# Designing a minibinder for a bacterial Pleckstrin homology domain-containing protein

The target is a bacterial Pleckstrin homology domain-containing protein from Streptococcus acidominimus.

Target sequence: MGLLSDFIKNIGQAEKKKIEEHLNELLLPTEQMTATFDFTSDIMIFTDRRLIWVDKQRIGNNRIYYKSFPYRSISHFEIEIYGVGKFKFWTLASTEPVISMTILDVKTAFAFQRAFAEVVSN

Starting binder sequence: DDPPERSAEDDIKPGEARALARRFTARARRGRFTPDEREVVEIVLREAEAQYRRKRRRGELSPADARVLRRFIRTLRRLLAAQ

Computed backbone of the complex, before any changes:
Amino acid sequence: MGLLSDFIKNIGQAEKKKIEEHLNELLLPTEQMTATFDFTSDIMIFTDRRLIWVDKQRIGNNRIYYKSFPYRSISHFEIEIYGVGKFKFWTLASTEPVISMTILDVKTAFAFQRAFAEVVSN
Amino acid sequence: DDPPERSAEDDIKPGEARALARRFTARARRGRFTPDEREVVEIVLREAEAQYRRKRRRGELSPADARVLRRFIRTLRRLLAAQ
């Protein structure tokens, strides 16, 4: 279920179950998922090794699209909270944010930024 | 109570706009927005309107993106008006 509020409807059970079924194929044999955040158009998955970003808009028949970010590749992030959260982060190789998103639930935005800070700060 | 300044990097993306519209519409079918929920929808609407005006002024709005944003704005206005 993740940290999203009742106001922010989760993805459908079919879409969530499809993503969960693919996690076993995405994760390395010894890799452990530590947190999952189910947002409006995407899912952020923290593991003990990397951040996995899943684009819910590209899930379909025989299709999943995700990006994998080793934590050491991430340079910094920004978050602004004003009614909603605006979150973005960069990699060491990029001059523009590689992911930008709106987080509707402020409580979730704070929880997410704490999880992100933990993994990029060590 | 001034809204924060937004840059292009804060723009609502077309896929995000579609997903937000679906979520807000589904929520509205279950009942009226609470005051807090209405405030969030109003903030998102104002941001989308400002984004549309800024991009239109600067000629940075493709026809496809314009259609997505206009539909998004129209949807949110209808949901709020129905409250």

Every structure and outcome here is a computational prediction, with no experiment to confirm it.

## Step 1: Glu5→Asp and Lys13→Glu

Problem: Changing the binder with Glu5→Asp and Lys13→Glu would impair recognition of the target. True?

Solution: True, predicted recognition suffers. One loop change shortens an acidic side chain and the other reverses a charge. Neither design has a reliable position on the target, so contacts cannot explain the drop. The starting design stays.

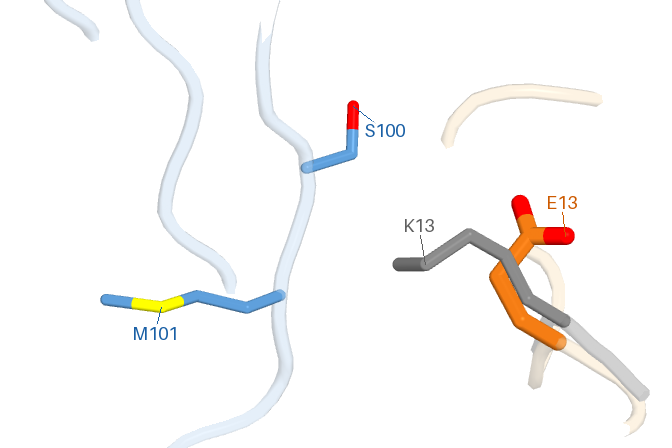
Lys13→Glu is shown with the old side chain in gray, the new one in orange, and target Ser100 and Met101 in blue. Dashes in these pictures mark polar contacts in a single prediction; only those that persist from model to model count as bonds in the text.

## Step 2: Ala19→Thr and Glu37→Ile

Problem: Assume Ala19→Thr and Glu37→Ile are introduced. Is binding predicted to drop?

Solution: Yes, it is predicted to drop. The binder's first and second helices each receive a beta-branched residue, which helices generally disfavor. With the binding arrangement still uncertain, that is only a possible cause. Both changes are discarded.

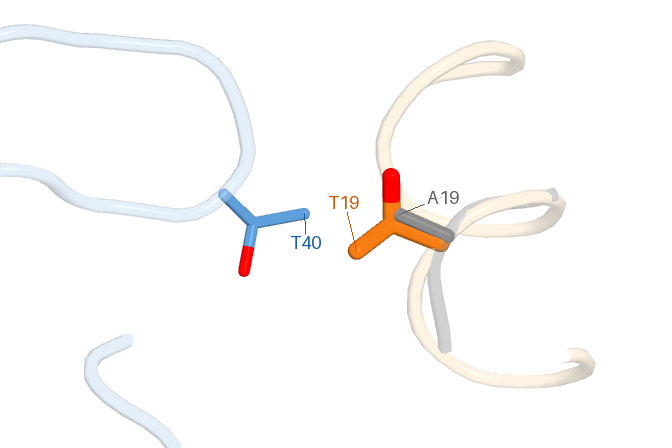
Ala19→Thr appears with target Thr40, the old binder overlaid on the new pose.

## Step 3: Pro3→Thr

Problem: Is Pro3→Thr likely to strengthen binding?

Solution: No, it probably weakens it, according to the prediction. Threonine should loosen the loop near the binder's N-terminus, but there is still no dependable interface to explain the result. Pro3 stays.

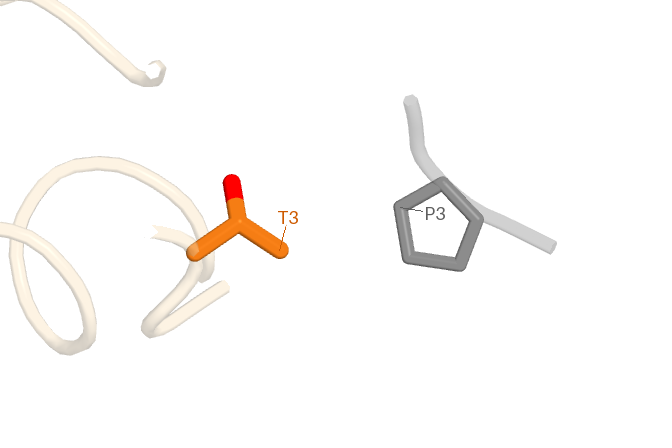
Pro3→Thr is shown with the old binder overlaid on the new pose and no target residue near enough to draw.

## Step 4: Glu9→Gln and Val44→Trp

Problem: Would a variant with Glu9→Gln and Val44→Trp bind more weakly than the best design so far, or more strongly?

Solution: More weakly, the prediction suggests. The loop loses a negative charge and the second helix gains a bulky aromatic group. The binder's placement remains unsettled, leaving the cause unclear, and neither change is kept.

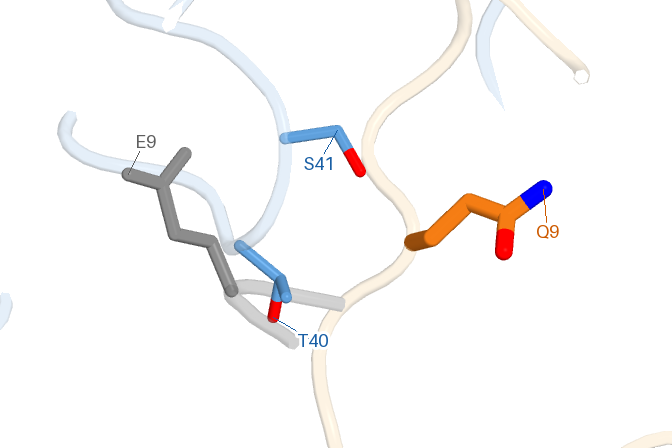
Glu9→Gln appears with target Thr40 and Ser41, the old binder overlaid on the new pose.

## Step 5: Ser7→Asp and Arg23→Gln

Problem: Judge the variant with Ser7→Asp and Arg23→Gln: does binding drop?

Solution: No, predicted binding climbs, and the binder now takes a well-defined position. In its loop, Asp7 forms a salt bridge with target Lys88, which neutral serine cannot do. In its first helix, Gln23 rests against target Phe7 and hydrogen-bonds to that residue's backbone and to target Thr40. An amide can both donate and accept hydrogen bonds, which may suit these uncharged partners. Either change could be responsible, and both carry forward.

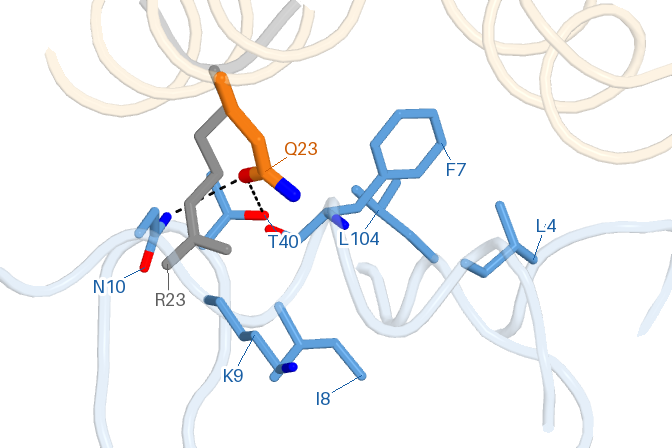
Arg23→Gln is shown among target residues including Phe7, Asn10, Thr40 and Leu104.

## Step 6: Ile43→Ala and Glu47→Arg

Problem: Quick question: do Ile43→Ala and Glu47→Arg make the design bind better?

Solution: No, it is predicted to bind far worse. In the binder's second helix, Ile43 had covered target Tyr82, Gly83 and Val84, while Glu47 lay against target Tyr82, hydrogen-bonded to it and formed a salt bridge with target Lys86. Alanine removes hydrophobic surface, and arginine may repel the lysine. The variant loses its defined position, and both changes are rejected.

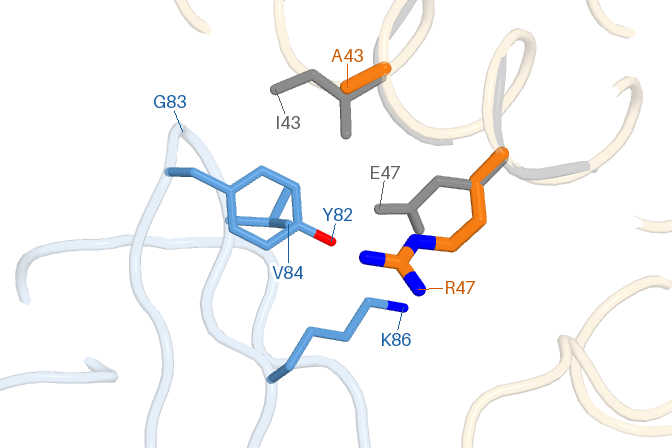
Glu47→Arg and Ile43→Ala are overlaid on the earlier design's pose, with target Tyr82, Gly83, Val84 and Lys86.

## Step 7: Glu47→Asp

Problem: Glu47→Asp would impair recognition of the target. True?

Solution: Not true; predicted recognition improves. The shorter acid keeps its hydrogen bond and packing with target Tyr82 but gives up the salt bridge to target Lys86.

Elsewhere, binder Asp10 gains a hydrogen bond from its backbone to that lysine, and binder Lys13 and Glu16 bond to the backbones of target Ser100 and Thr102, respectively. Binder Arg30 and Val40 let go of target Asp6 and Leu4. The shorter side chain may help the binder settle against the target's strands. Asp47 is kept.

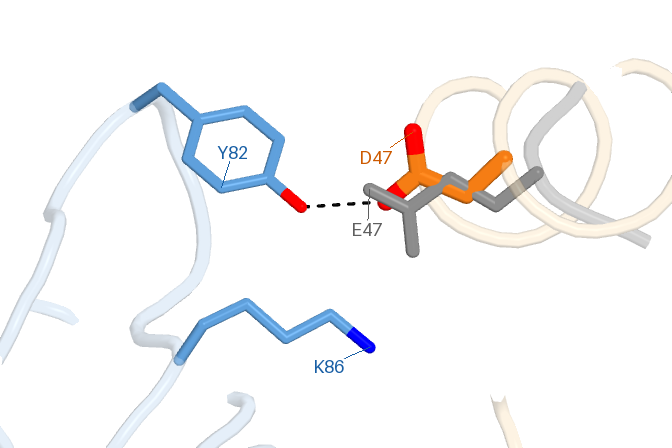
Glu47→Asp is shown beside target Tyr82 and Lys86.

## Step 8: Asp47→Ser

Problem: Suppose Asp47→Ser is introduced. Is binding predicted to drop?

Solution: Yes, it is predicted to drop steeply. Aspartate had leaned on target Tyr82 and hydrogen-bonded to it; with serine, the binder cannot be placed reliably. Both glutamate and aspartate support a defined complex, so this site near target Lys86 seems to need the charge or reach of a carboxylate. Asp47 stays.

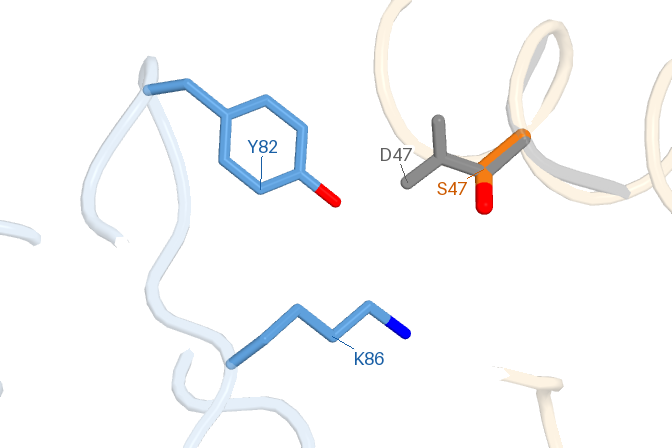
Asp47→Ser is overlaid on the earlier design's pose, with target Tyr82 and Lys86.

## Step 9: Ala26→Pro, Asp36→Ser and Glu37→Val

Problem: Are Ala26→Pro, Asp36→Ser and Glu37→Val likely to strengthen binding?

Solution: No, they are expected to weaken it greatly, and the arrangement becomes uncertain. Of the original residues, only binder Glu37 had a consistent contact, against target Phe7. Proline may also disrupt the first helix, since it lacks a backbone hydrogen-bond donor. The effects cannot be separated, and all three changes are dropped.

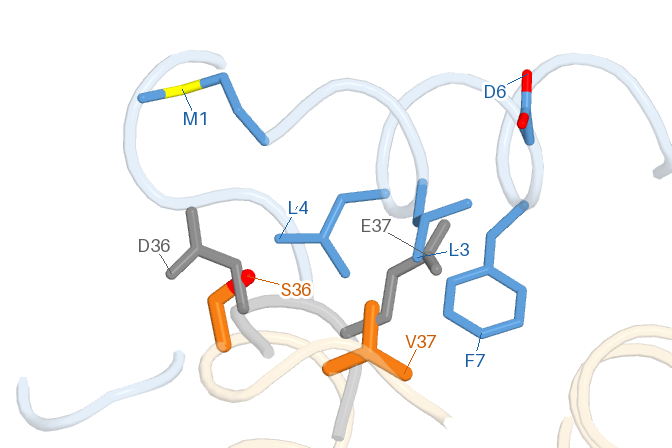
Glu37→Val and Asp36→Ser appear with target residues including Leu4, Asp6 and Phe7.

## Step 10: Glu9→Ser and Leu76→Ala

Problem: Would Glu9→Ser with Leu76→Ala make binding weaker or stronger than in the best design so far?

Solution: Stronger, by prediction. In the binder's loop, Glu9 had a salt bridge with target Lys88 and a backbone hydrogen bond to target Ser100, but sat close to the target's negative Glu96. Serine gives up those bonds, hydrogen-bonds to and nestles against Lys88 instead, and still touches target Pro97. Relief of charge repulsion is a plausible benefit. Position 76, in the third helix, has no lasting target contact either way but could contribute indirectly. Both changes carry forward.

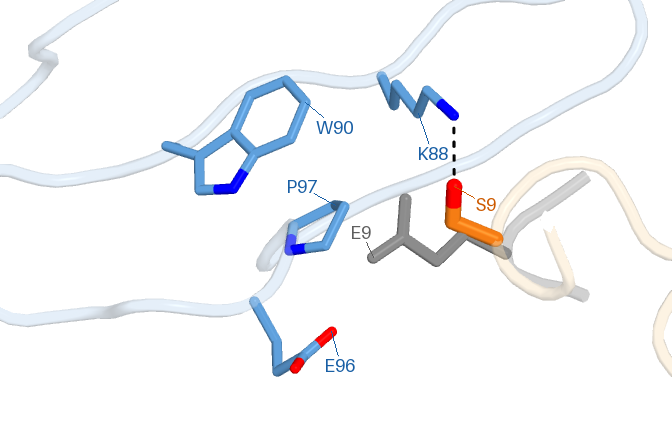
Glu9→Ser is shown with target Lys88, Trp90, Glu96 and Pro97.

## Step 11: Glu16→Lys and Ala26→Met

Problem: Consider the variant with Glu16→Lys and Ala26→Met: does binding drop?

Solution: Yes, computed binding drops. In the first helix, Glu16 had hydrogen-bonded to both the backbone and side chain of target Thr102. Lysine only grazes target Ser41, Asp42, Gln57 and Met101, while methionine loses alanine's faint contact with target Asn10. Binder Ala19 also leaves target Thr40 and Ser41. These losses appear to outweigh gains elsewhere, including a salt bridge from binder Asp47 to target Lys86. Neither change is kept.

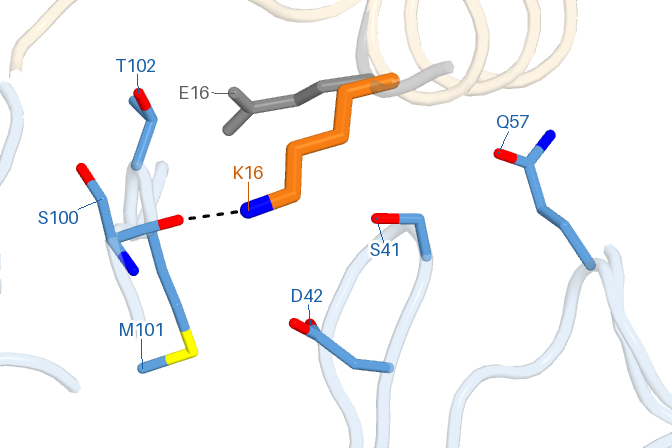
Glu16→Lys appears among target residues including Asp42, Gln57, Met101 and Thr102.

## Step 12: Ile43→Ala

Problem: Does Ile43→Ala alone make the design bind better?

Solution: No, modelled binding is far worse. Isoleucine spans target Tyr82, Gly83 and Val84, whereas alanine scarcely reaches Val84. New polar contacts, from binder Ser9 to target Ser100 and binder Asp47 to target Lys86, do not compensate. A methyl group seems too small to cover this largely hydrophobic patch, and Ile43 stays.

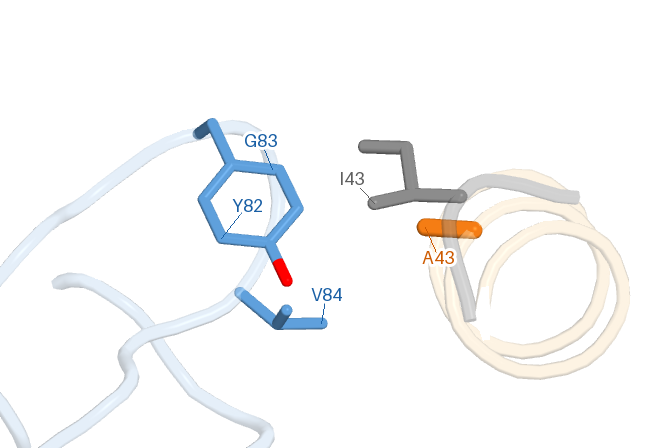
Ile43→Ala is shown with target Tyr82, Gly83 and Val84.

## Step 13: Leu20→Pro and Ala26→Ile

Problem: Leu20→Pro with Ala26→Ile would impair recognition. True?

Solution: True, predicted recognition is severely impaired. Binder Leu20 had rested on target Thr40 and Leu104, while binder Ala26 merely brushed target Asn10. The variant has no trustworthy placement. Proline could both remove packing and distort the first helix, though isoleucine may share the blame. Both changes are discarded.

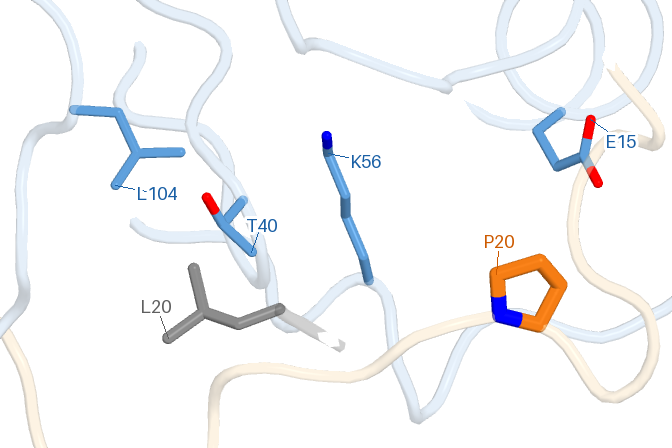
Leu20→Pro is overlaid on the earlier design's pose, with target Glu15, Thr40, Lys56 and Leu104.

## Step 14: Asp10→Tyr

Problem: Assume Asp10→Tyr is introduced. Is binding predicted to drop?

Solution: Yes, it is predicted to drop sharply. The loop's Asp10 had a salt bridge with target Lys88 and a backbone hydrogen bond to target Lys86. Tyrosine instead lies along target Lys86, Phe87 and Lys88 and hydrogen-bonds to target Glu78. Meanwhile, binder Ala19, Phe24 and Ile43 lose packing against target Ser41, Leu104 and Tyr82, respectively. The ring may shift the binder, and the acid seems worth having despite nearby target Glu80. Asp10 stays.

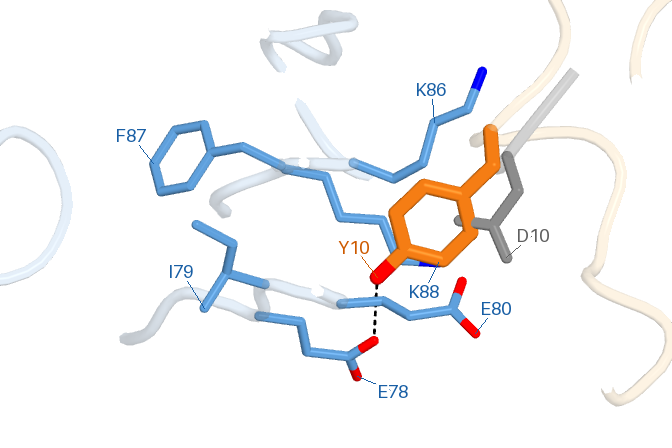
Asp10→Tyr appears with target residues including Glu78, Glu80, Lys86 and Lys88.

## Step 15: Leu20→Phe

Problem: Is Leu20→Phe likely to strengthen binding?

Solution: Yes, stronger binding is predicted. Phenylalanine preserves leucine's contacts with target Thr40 and Leu104 and also reaches target Thr102. Its broad ring probably covers the leucine and the threonine methyl groups more fully, outweighing a hydrogen bond lost between binder Glu16 and target Thr102. Phe20 carries forward.

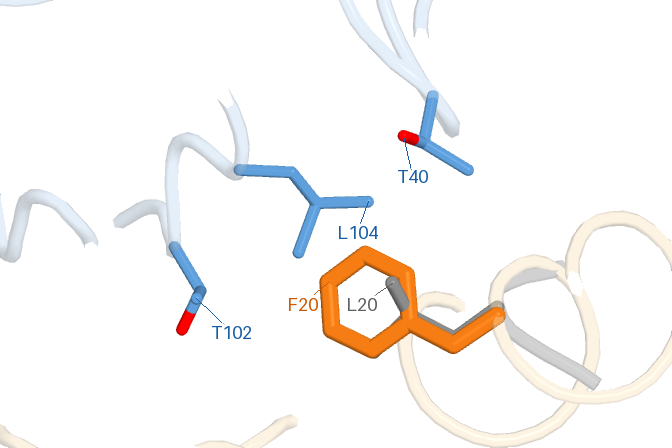
Leu20→Phe is shown with target Thr40, Thr102 and Leu104.

## Step 16: Ile43→Thr and Val44→Leu

Problem: Would a variant with Ile43→Thr and Val44→Leu bind more weakly or more strongly than the best design so far?

Solution: More weakly, as modelled. Threonine holds on to target Tyr82 and Val84 but loses Gly83. Leucine presses against target Val84 and Leu104, which valine only skimmed, while binder Ala19 parts from target Thr40. The added bulk may alter how the helices sit, but neither change is tested alone. Both are set aside.

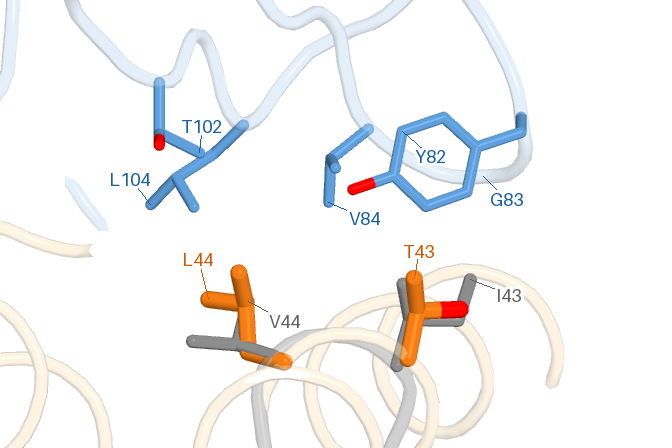
Ile43→Thr and Val44→Leu appear with target Tyr82, Gly83, Val84, Thr102 and Leu104.

## Step 17: Ser9→Thr, Phe33→Met and Glu37→Gln

Problem: Judge the variant with Ser9→Thr, Phe33→Met and Glu37→Gln: does binding drop?

Solution: No, predicted binding holds roughly steady. Like serine, threonine hydrogen-bonds to target Lys88 and touches target Pro97, and its backbone adds a bond to target Ser100. Glutamine loses glutamate's contact with target Phe7, while binder loop position 33 has no persistent contact in either form. The effects may be small or may cancel, and none of the changes is adopted.

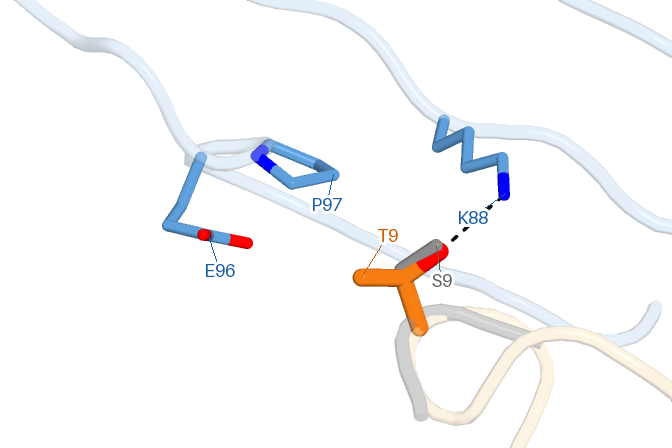
Ser9→Thr is shown with target Lys88, Glu96 and Pro97.

## Step 18: Pro4→Asp, Ala19→Gly and Ile43→Thr

Problem: Quick question: do Pro4→Asp, Ala19→Gly and Ile43→Thr make the design bind better?

Solution: Yes, predicted binding goes up. Loop position 4 has no regular target partner before or after. Glycine only grazes target Thr40, where alanine had packed against both Thr40 and Ser41, and threonine again retains target Tyr82 and Val84. Binder Arg18 gains a hydrogen bond to target Gln57, perhaps because its smaller neighbor lets the first helix shift. The contacts explain the gain only partly, and no single change can take the credit. All three are kept.

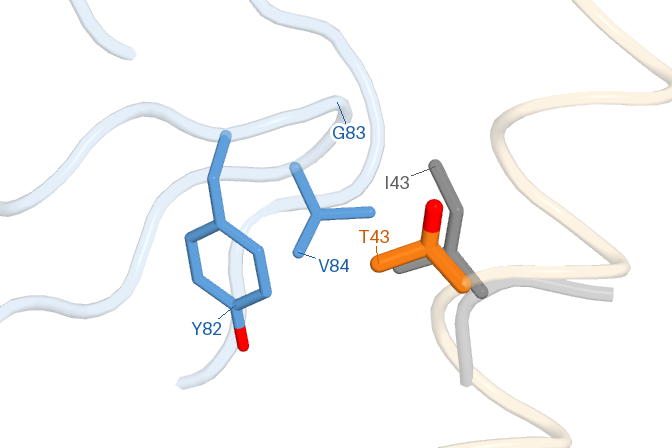
Ile43→Thr is shown with target Tyr82, Gly83 and Val84.

## What this target wants from a binder

Step 18 gives the best design overall, with a confidently modelled interface and far better predicted binding than the start. It carries Pro4→Asp, Ser7→Asp, Glu9→Ser, Ala19→Gly, Leu20→Phe, Arg23→Gln, Ile43→Thr, Glu47→Asp and Leu76→Ala.

Final binder sequence: DDPDERDASDDIKPGEARGFARQFTARARRGRFTPDEREVVETVLRDAEAQYRRKRRRGELSPADARVLRRFIRTARRLLAAQ

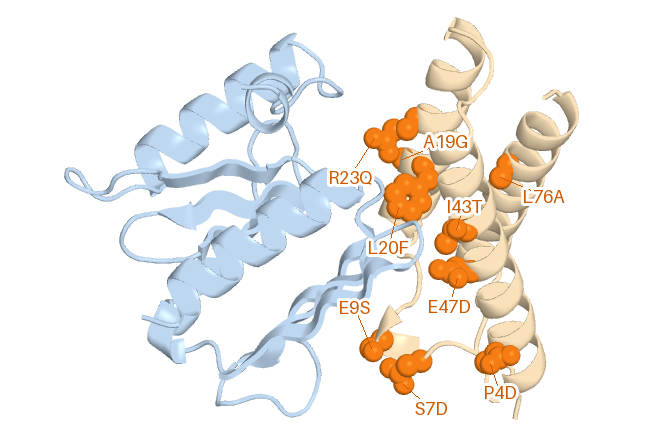
The whole final complex shows the target in pale blue, the binder in pale orange and the side chains that differ from the start as orange spheres.

In the binder's opening loop, the predictions favor acids at positions 7 and 10 to pair with target Lys88, and a small hydroxyl side chain at 9, near target Glu96. Binder Arg6 and Lys13 add salt bridges to target Glu80 and Asp42.

In the first helix, they favor phenylalanine at 20 over target Thr40, Thr102 and Leu104, with binder Phe24 also covering that leucine. Around this patch, binder Glu16, Arg18 and Gln23 hydrogen-bond to target Thr102, Gln57 and Thr40, respectively.

In the second helix, binder Val40 meets target Val84 and Leu104. The predictions favor a branched side chain at 43, isoleucine or threonine, large enough to reach target Tyr82 and Val84. At 47 they favor an acid, preferably aspartate, beside target Tyr82 and Lys86.

They argue most clearly against alanine at 43, serine at 47 and tyrosine at 10. Proline in the first helix, positive charges at 16 or 47, and larger residues at 44 also look unfavorable, although each appears only alongside other changes.